# Designing a minibinder against a Bacteroidota four-helix bundle protein

The target is a four-helix bundle protein from Bacteroidota.

Target sequence: MTEKELKARTKSIAIAVARLAIKLSSNKINNTYIGQILRSSASMGANYRAACRAKSTKDFIYKLQVVEEETDETMYFLELLAEFNENHRVEMRNIYKDSELILKIIVSSIKTSQKKEDITISRQSKIKNLKSKKSE

Starting binder: MSFEEKVERYIEAKEKGDLKTAIMTLIELAFSHLYENISWEEAADNPDKAEELLRELLDKFKEEVKKRRQ

Here is the predicted structure of the unmutated complex.
Amino acid sequence: MTEKELKARTKSIAIAVARLAIKLSSNKINNTYIGQILRSSASMGANYRAACRAKSTKDFIYKLQVVEEETDETMYFLELLAEFNENHRVEMRNIYKDSELILKIIVSSIKTSQKKEDITISRQSKIKNLKSKKSE
Amino acid sequence: MSFEEKVERYIEAKEKGDLKTAIMTLIELAFSHLYENISWEEAADNPDKAEELLRELLDKFKEEVKKRRQ
């Protein structure tokens, strides 16, 4: 259930951003920021779906860290757009708060699982095994 | 699957070095705990309450992990 829920929430954010973008007036400031936020908000879900398919722990964590970065970027461009689009601030705040909640859940889950004693995988032994044994 | 069963899944995953399963289990627990207490919309609108609920879950989770490792 968790995989489906976060897929749905990230998709909902991307759609909400696109619907917001349709409503914004066309000017150089808005057009520049809209291009950025459409990419970052869509990338949240795309990278989460890629994380779900990851075959290695390193790939999985990397993809989730990309989701963190894209979520933070989405929130940042909402702040920028809010400065120049006062009549849409409530809608922007709603998207911001959804994004912030997703970020809190992901960050806390990674942090808890990666506590120092929990990430003691021997990197040197792992690297040595890959180099010496020649796996496919 | 109960809270206790999910904690067992987490512990087994950590022992195997399967951080993907461990992290996904925690995300699942977070969504479950939120929905047992408030709606998504309420949690998003009340960031202090959402953070309190996540901290409450993590505290309960850490206590259960400690209990089972003894």

All structures and binding outcomes described here are computed predictions, and none has been measured experimentally.

## Round 1

E28I with W40Y is expected to reduce affinity greatly. The model no longer places the binder reliably. In the incumbent, the best design so far, Glu28 rests against target Thr2, while Trp40 contacts target Arg9, Leu101, Ile102 and Ile105 and hydrogen-bonds to Asp98. Tyrosine's smaller ring may cover this patch poorly.

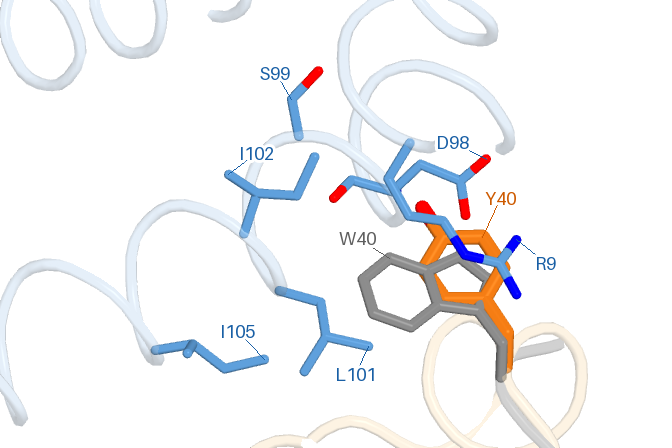
W40Y beside Arg9, Asp98 and Ile105, with the old side chain gray, the new one orange and target residues blue. These views use one predicted model apiece and draw its polar contacts as dashes; some don't hold up in repeat predictions, and the text doesn't count them.

## Round 2

I27L, P47L and L54M are predicted to be very damaging, leaving the binding mode uncertain. The incumbent's Ile27 and Leu54 both touch target Ile105, while Pro47 only grazes target Glu100. All three replacements are nonpolar, so shape may be the difficulty.

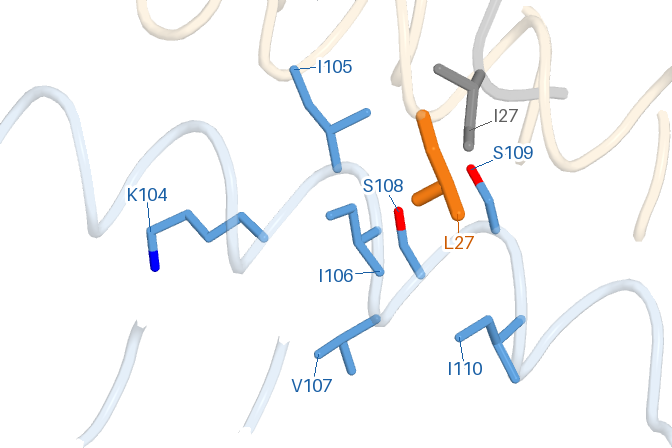
I27L near target Ile105, Ile106 and Ser109.

## Round 3

With F31N and E51G, the modelled interface deteriorates sharply, and no dependable arrangement emerges. Asparagine puts a polar group where binder Phe31 meets target Glu5, Leu6 and Ile105. Glycine removes the salt bridge to target Lys104 and may loosen the binder's fourth helix.

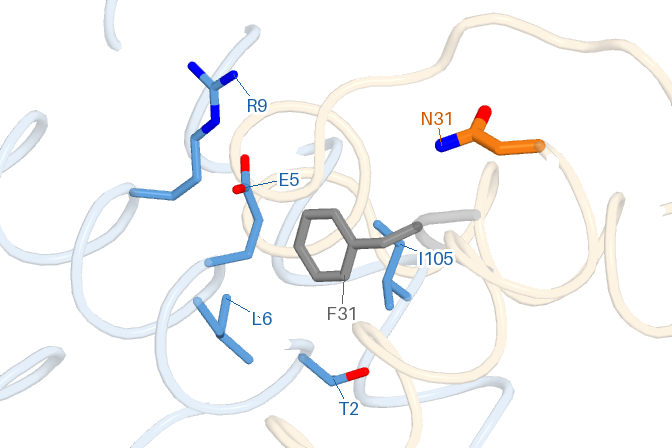
F31N near target Glu5, Leu6 and Ile105.

## Round 4

Predicted binding is much reduced by E28V and Y35F. The binder's position becomes uncertain. Phenylalanine lacks the hydroxyl with which binder Tyr35 hydrogen-bonds to target Glu5 and Arg9, but valine also replaces the glutamate beside target Thr2, so either could be responsible.

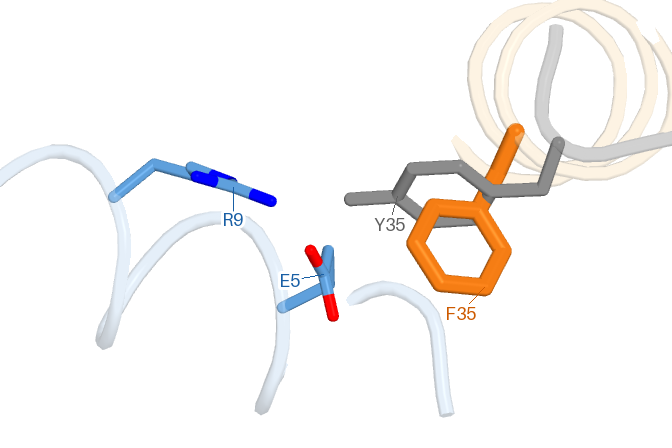
Y35F beside target Glu5 and Arg9.

## Round 5

F31R, L54N and K62H are expected to reduce affinity severely, and the complex is poorly defined. Removing the binder's lysine near target Lys115 should ease repulsion, but two hydrophobic neighbours of target Ile105 become polar, which probably costs more.

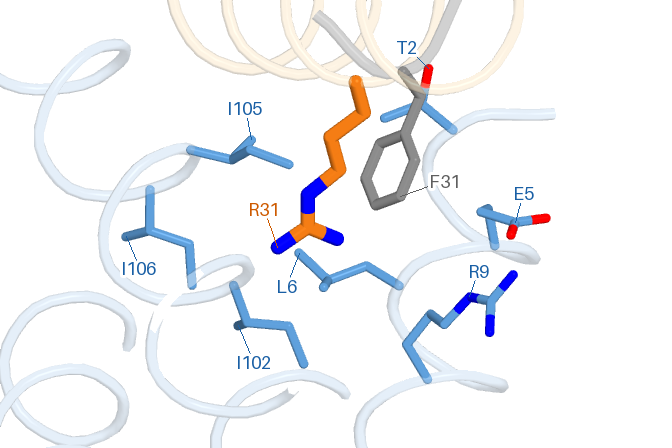
F31R near target Leu6, Arg9 and Ile105.

## Round 6

The pair K20Q and L54A is predicted to be highly damaging. Binder Gln20 still touches target Phe60 but loses lysine's hydrogen bonds to the backbone of Cys52 and Ala54. The short alanine gives up leucine's contacts with target Lys104 and Ile105. New hydrogen bonds to target Ser113 and Lys115 apparently do not compensate.

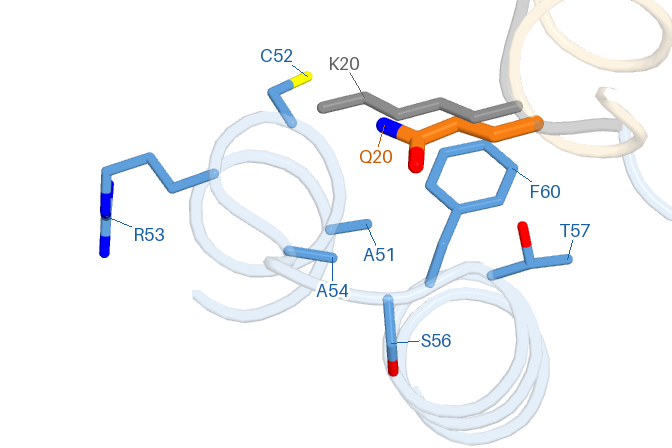
K20Q near target Cys52, Ala54 and Phe60.

## Round 7

F31E and A43K make the modelled interface deteriorate markedly. No reliable placement is found. Glutamate brings negative charge toward target Glu5 and the nonpolar Leu6 and Ile105, a likely mismatch, while a long lysine replaces an alanine that just brushes target Leu101.

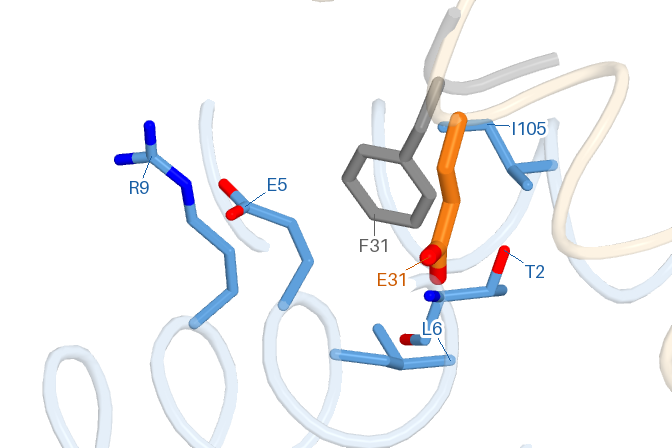
F31E near target Glu5, Leu6 and Ile105.

## Round 8

L19Y with W40Q is expected to reduce affinity. Binder Tyr19 keeps target Thr57 and Ser113 but loses Ile61. Binder Gln40 hydrogen-bonds to target Arg9, yet gives up tryptophan's contacts with Asp98, Leu101, Ile102 and Ile105. Although binder Leu34 now reaches target Leu101, the lost hydrophobic coverage probably matters.

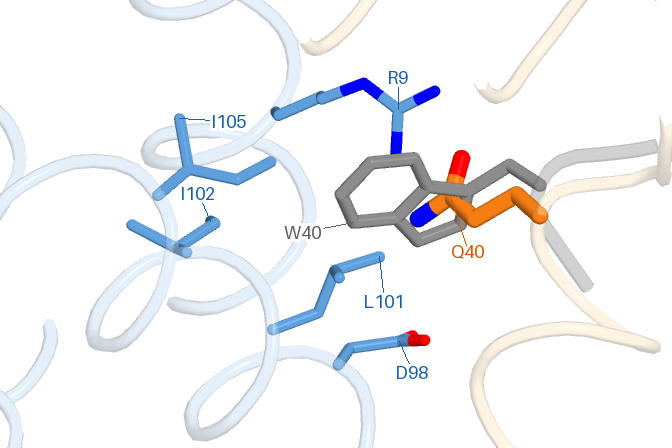
W40Q near target Arg9, Asp98 and Leu101.

## Round 9

Predicted binding is essentially unchanged by K14R and E51S, and the incumbent stays. Binder Arg14 keeps the hydrogen bond to the backbone of target Ser113 but loses the salt bridge to Asp118. Binder Ser51 trades its salt bridge with target Lys104 for a hydrogen bond, and binder Ala43 settles against target Leu101. Neither ion pair appears essential.

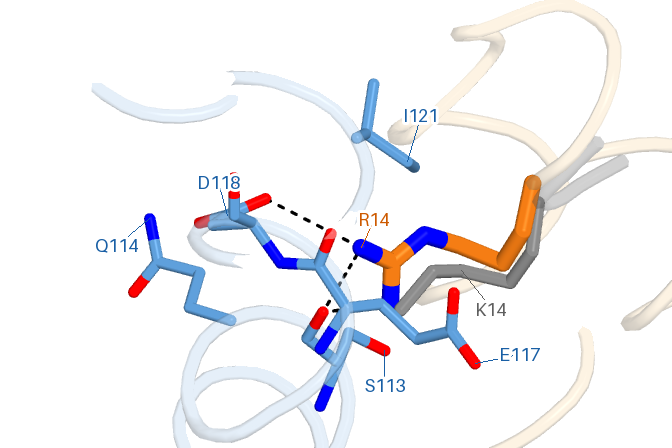
K14R near target Ser113 and Asp118.

## Round 10

Together, G17L, K20Q and L26A are predicted to be severely damaging, and the model cannot position the binder with confidence. The lysine that bonds to the target backbone is again removed, and alanine offers less surface to target Ser109 and Thr112. Replacing the loop glycine near target Thr57 may also strain the binder.

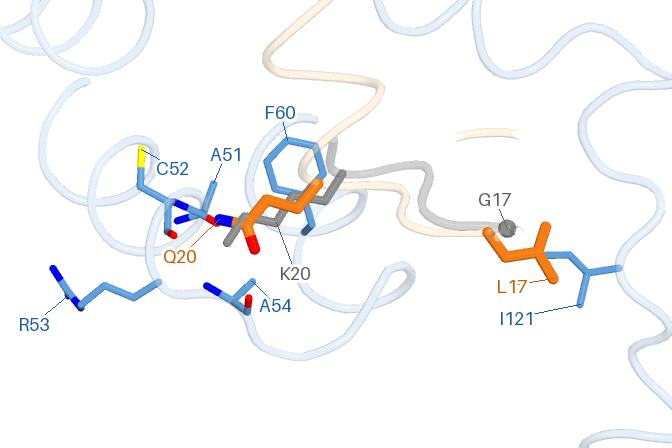
K20Q and G17L with target Cys52, Ala54 and Phe60.

## Round 11

A large loss of predicted binding follows A22H, I23R and E28L. The binding mode is unresolved. The incumbent's Ile23 nestles among target Phe60, Ile61, Ser109, Ile110 and Ser113, a largely nonpolar site that probably suits arginine poorly. The changes beside target Ser113 and Thr2 could also contribute.

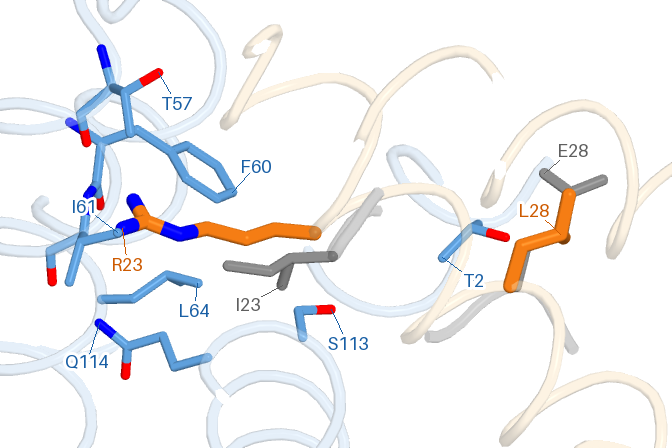
I23R and E28L with target Thr2, Phe60 and Ile61.

## Round 12

The modelled interface deteriorates with I27L and W40Q. Binder Leu27 keeps target Ile105 but exchanges Leu6 for Ile106 and Ser109. Binder Gln40 hydrogen-bonds to target Arg9 and Asp98 while losing Leu101, Ile102 and Ile105. Elsewhere some contacts form, but binder Tyr35 releases target Glu5. As in round 8, polar bonds seem a poor substitute for tryptophan's broad surface.

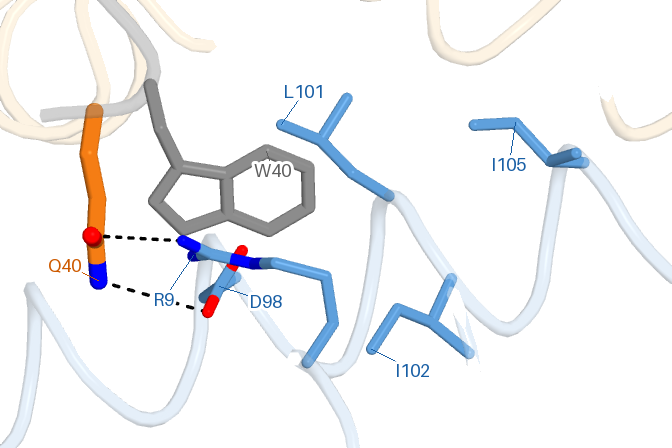
W40Q with target Arg9, Asp98 and Ile102.

## Round 13

E28Q and F61Q are expected to reduce affinity substantially. Binder Gln28 gains a hydrogen bond to target Thr2, while position 61 loses its faint contact with target Thr112. The binder shifts, breaking hydrogen bonds from its Lys20 to target Ala54 and its Tyr35 to target Glu5. The local contacts do not explain this movement.

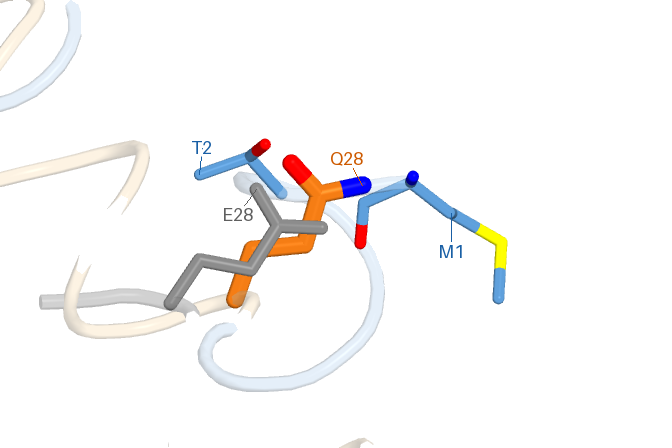
E28Q beside target Met1 and Thr2.

## Round 14

With Y10E, K14G and L54R, predicted binding is greatly reduced. The complex has no trustworthy geometry. Glutamate introduces like charge near target Asp118, as arginine does near target Lys104, and glycine removes the side chain that bonds to target Ser113. Any of these could be costly.

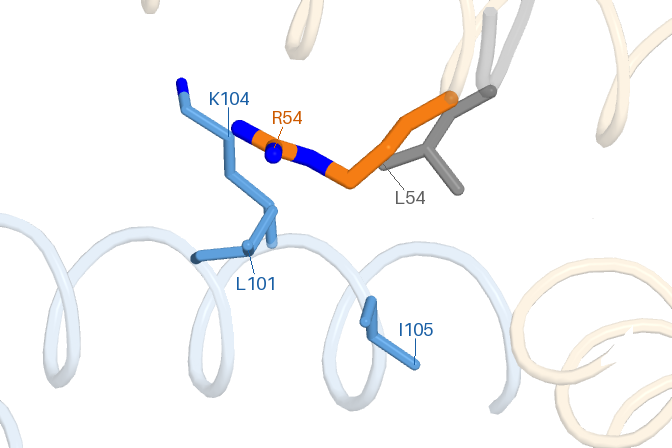
L54R near target Leu101, Lys104 and Ile105.

## Round 15

E28R, E41Q and K62E are predicted to be strongly damaging, with the binder's placement left in doubt. Glutamate near target Lys115 looks favorable, and binder Glu41 only skims target Arg9, so the old contacts explain little. Every variant replacing binder Glu28 has fared badly, though always alongside other changes.

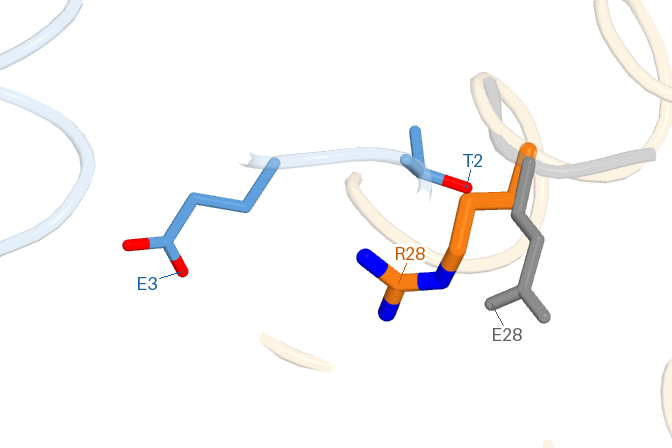
E28R near target Thr2 and Glu3.

## Round 16

Y35Q, E51D and K66D are expected to enhance affinity, and this design becomes the incumbent. Binder Gln35 keeps the hydrogen bond to target Glu5 but not the one to Arg9, and binder Asp51 preserves the salt bridge to target Lys104. Position 66 makes no lasting target contact before or after. The contacts do not reveal the source of the gain.

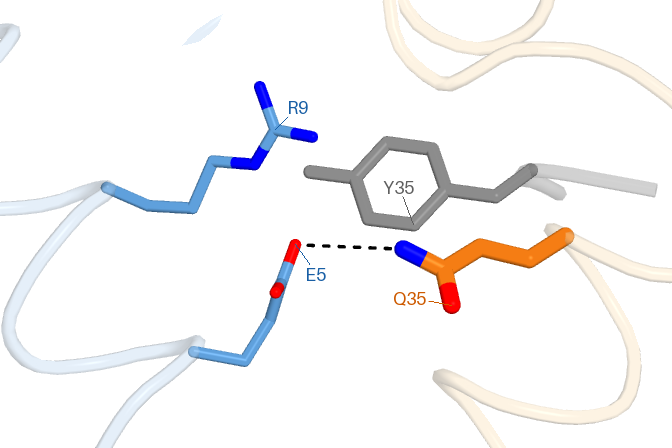
Y35Q beside target Glu5 and Arg9.

## Round 17

G17Y with K20W causes the modelled interface to deteriorate badly. No settled binding mode remains. Tryptophan could lie against target Phe60 but is unlikely to reproduce lysine's bonds to the backbone of Cys52 and Ala54. Tyrosine may also crowd the binder loop near target Thr57.

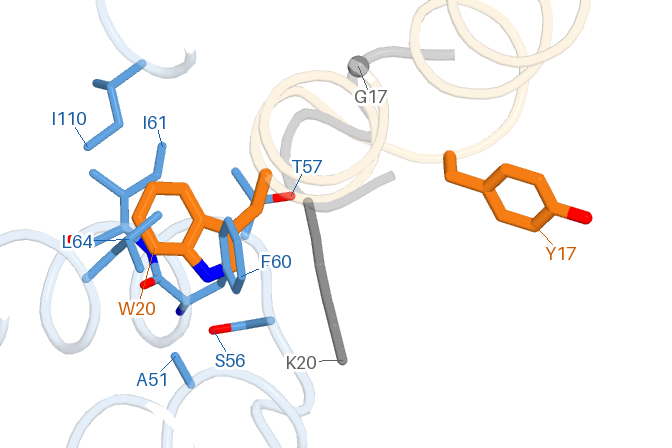
K20W and G17Y near target Thr57, Phe60 and Ile61.

## Round 18

A30L and F31M are predicted to be advantageous, and both join the incumbent. Binder Leu30 presents a larger side chain to target Ile105, and binder Met31 retains phenylalanine's contacts with target Glu5, Leu6 and Ile105. Unlike the polar replacements tried earlier, methionine keeps this site hydrophobic. The pair may fit more snugly, although contacts from binder Ile23 to target Ile61 and binder Leu26 to target Ser113 lapse.

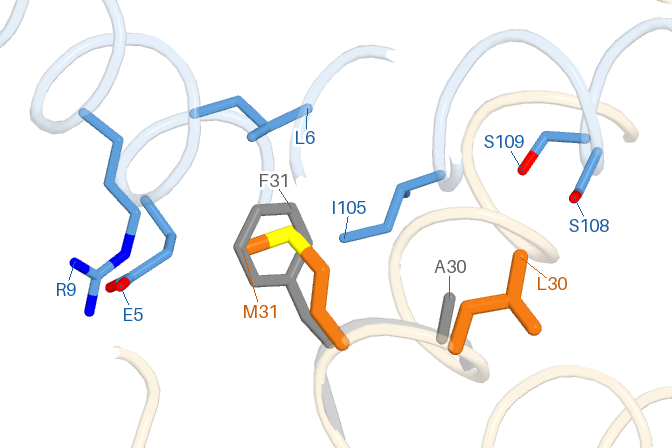
F31M and A30L near target Glu5, Leu6 and Ile105.

## Round 19

I23V, L26H and L54I are predicted to be tolerated without clear gain, so the incumbent stands. Binder Val23 keeps target Phe60, Ser109 and Ile110 but loses Ser113. Binder His26 retains leucine's contacts and adds a hydrogen bond to target Ser109, while binder Ile54 sits more firmly against target Lys104. Preserving nonpolar character at positions 23 and 54 may explain the tolerance.

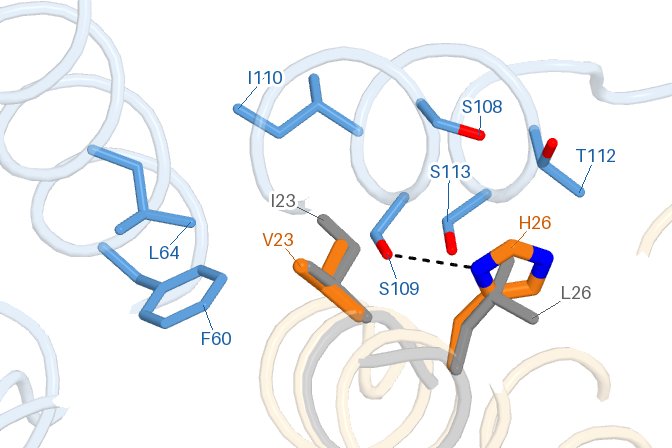
I23V and L26H near target Phe60, Ser109 and Thr112.

## The final design and what the predictions favor

The best design comes from round 18 and carries A30L, F31M, Y35Q, E51D and K66D. Its interface is confidently modelled, and its predicted binding is far better than that of the starting binder.

Final binder: MSFEEKVERYIEAKEKGDLKTAIMTLIELLMSHLQENISWEEAADNPDKADELLRELLDKFKEEVDKRRQ

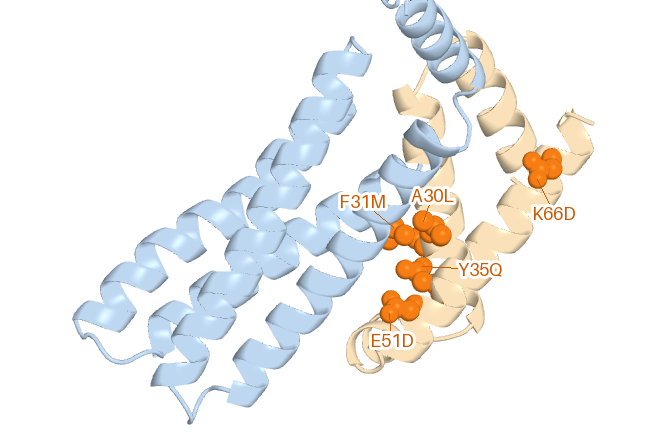
The final complex, with the target pale blue, the binder pale orange and side chains that differ from the start as orange spheres.

Because changes always came in groups, preferences at single positions are inferences. The predictions favor hydrophobic coverage of target Ile105 by binder Ile27, Leu30, Met31, Leu34 and Trp40, with the tryptophan also spanning target Arg9, Leu101 and Ile102 and bonding to Asp98. A second patch, around target Phe60 and Ile110, suits a branched nonpolar residue at binder position 23.

Around these patches, the predictions favor binder Lys20 for the backbone of target Cys52 and Ala54, lysine or arginine at 14 for target Ser113, glutamine at 35 for target Glu5, and an acidic or small polar residue at 51 for target Lys104. Binder Gly17 and Glu28 appear safest left alone, and position 54 best kept as leucine or isoleucine. The changes to avoid are charge at position 23, polar or charged residues at 31, and smaller replacements for Trp40.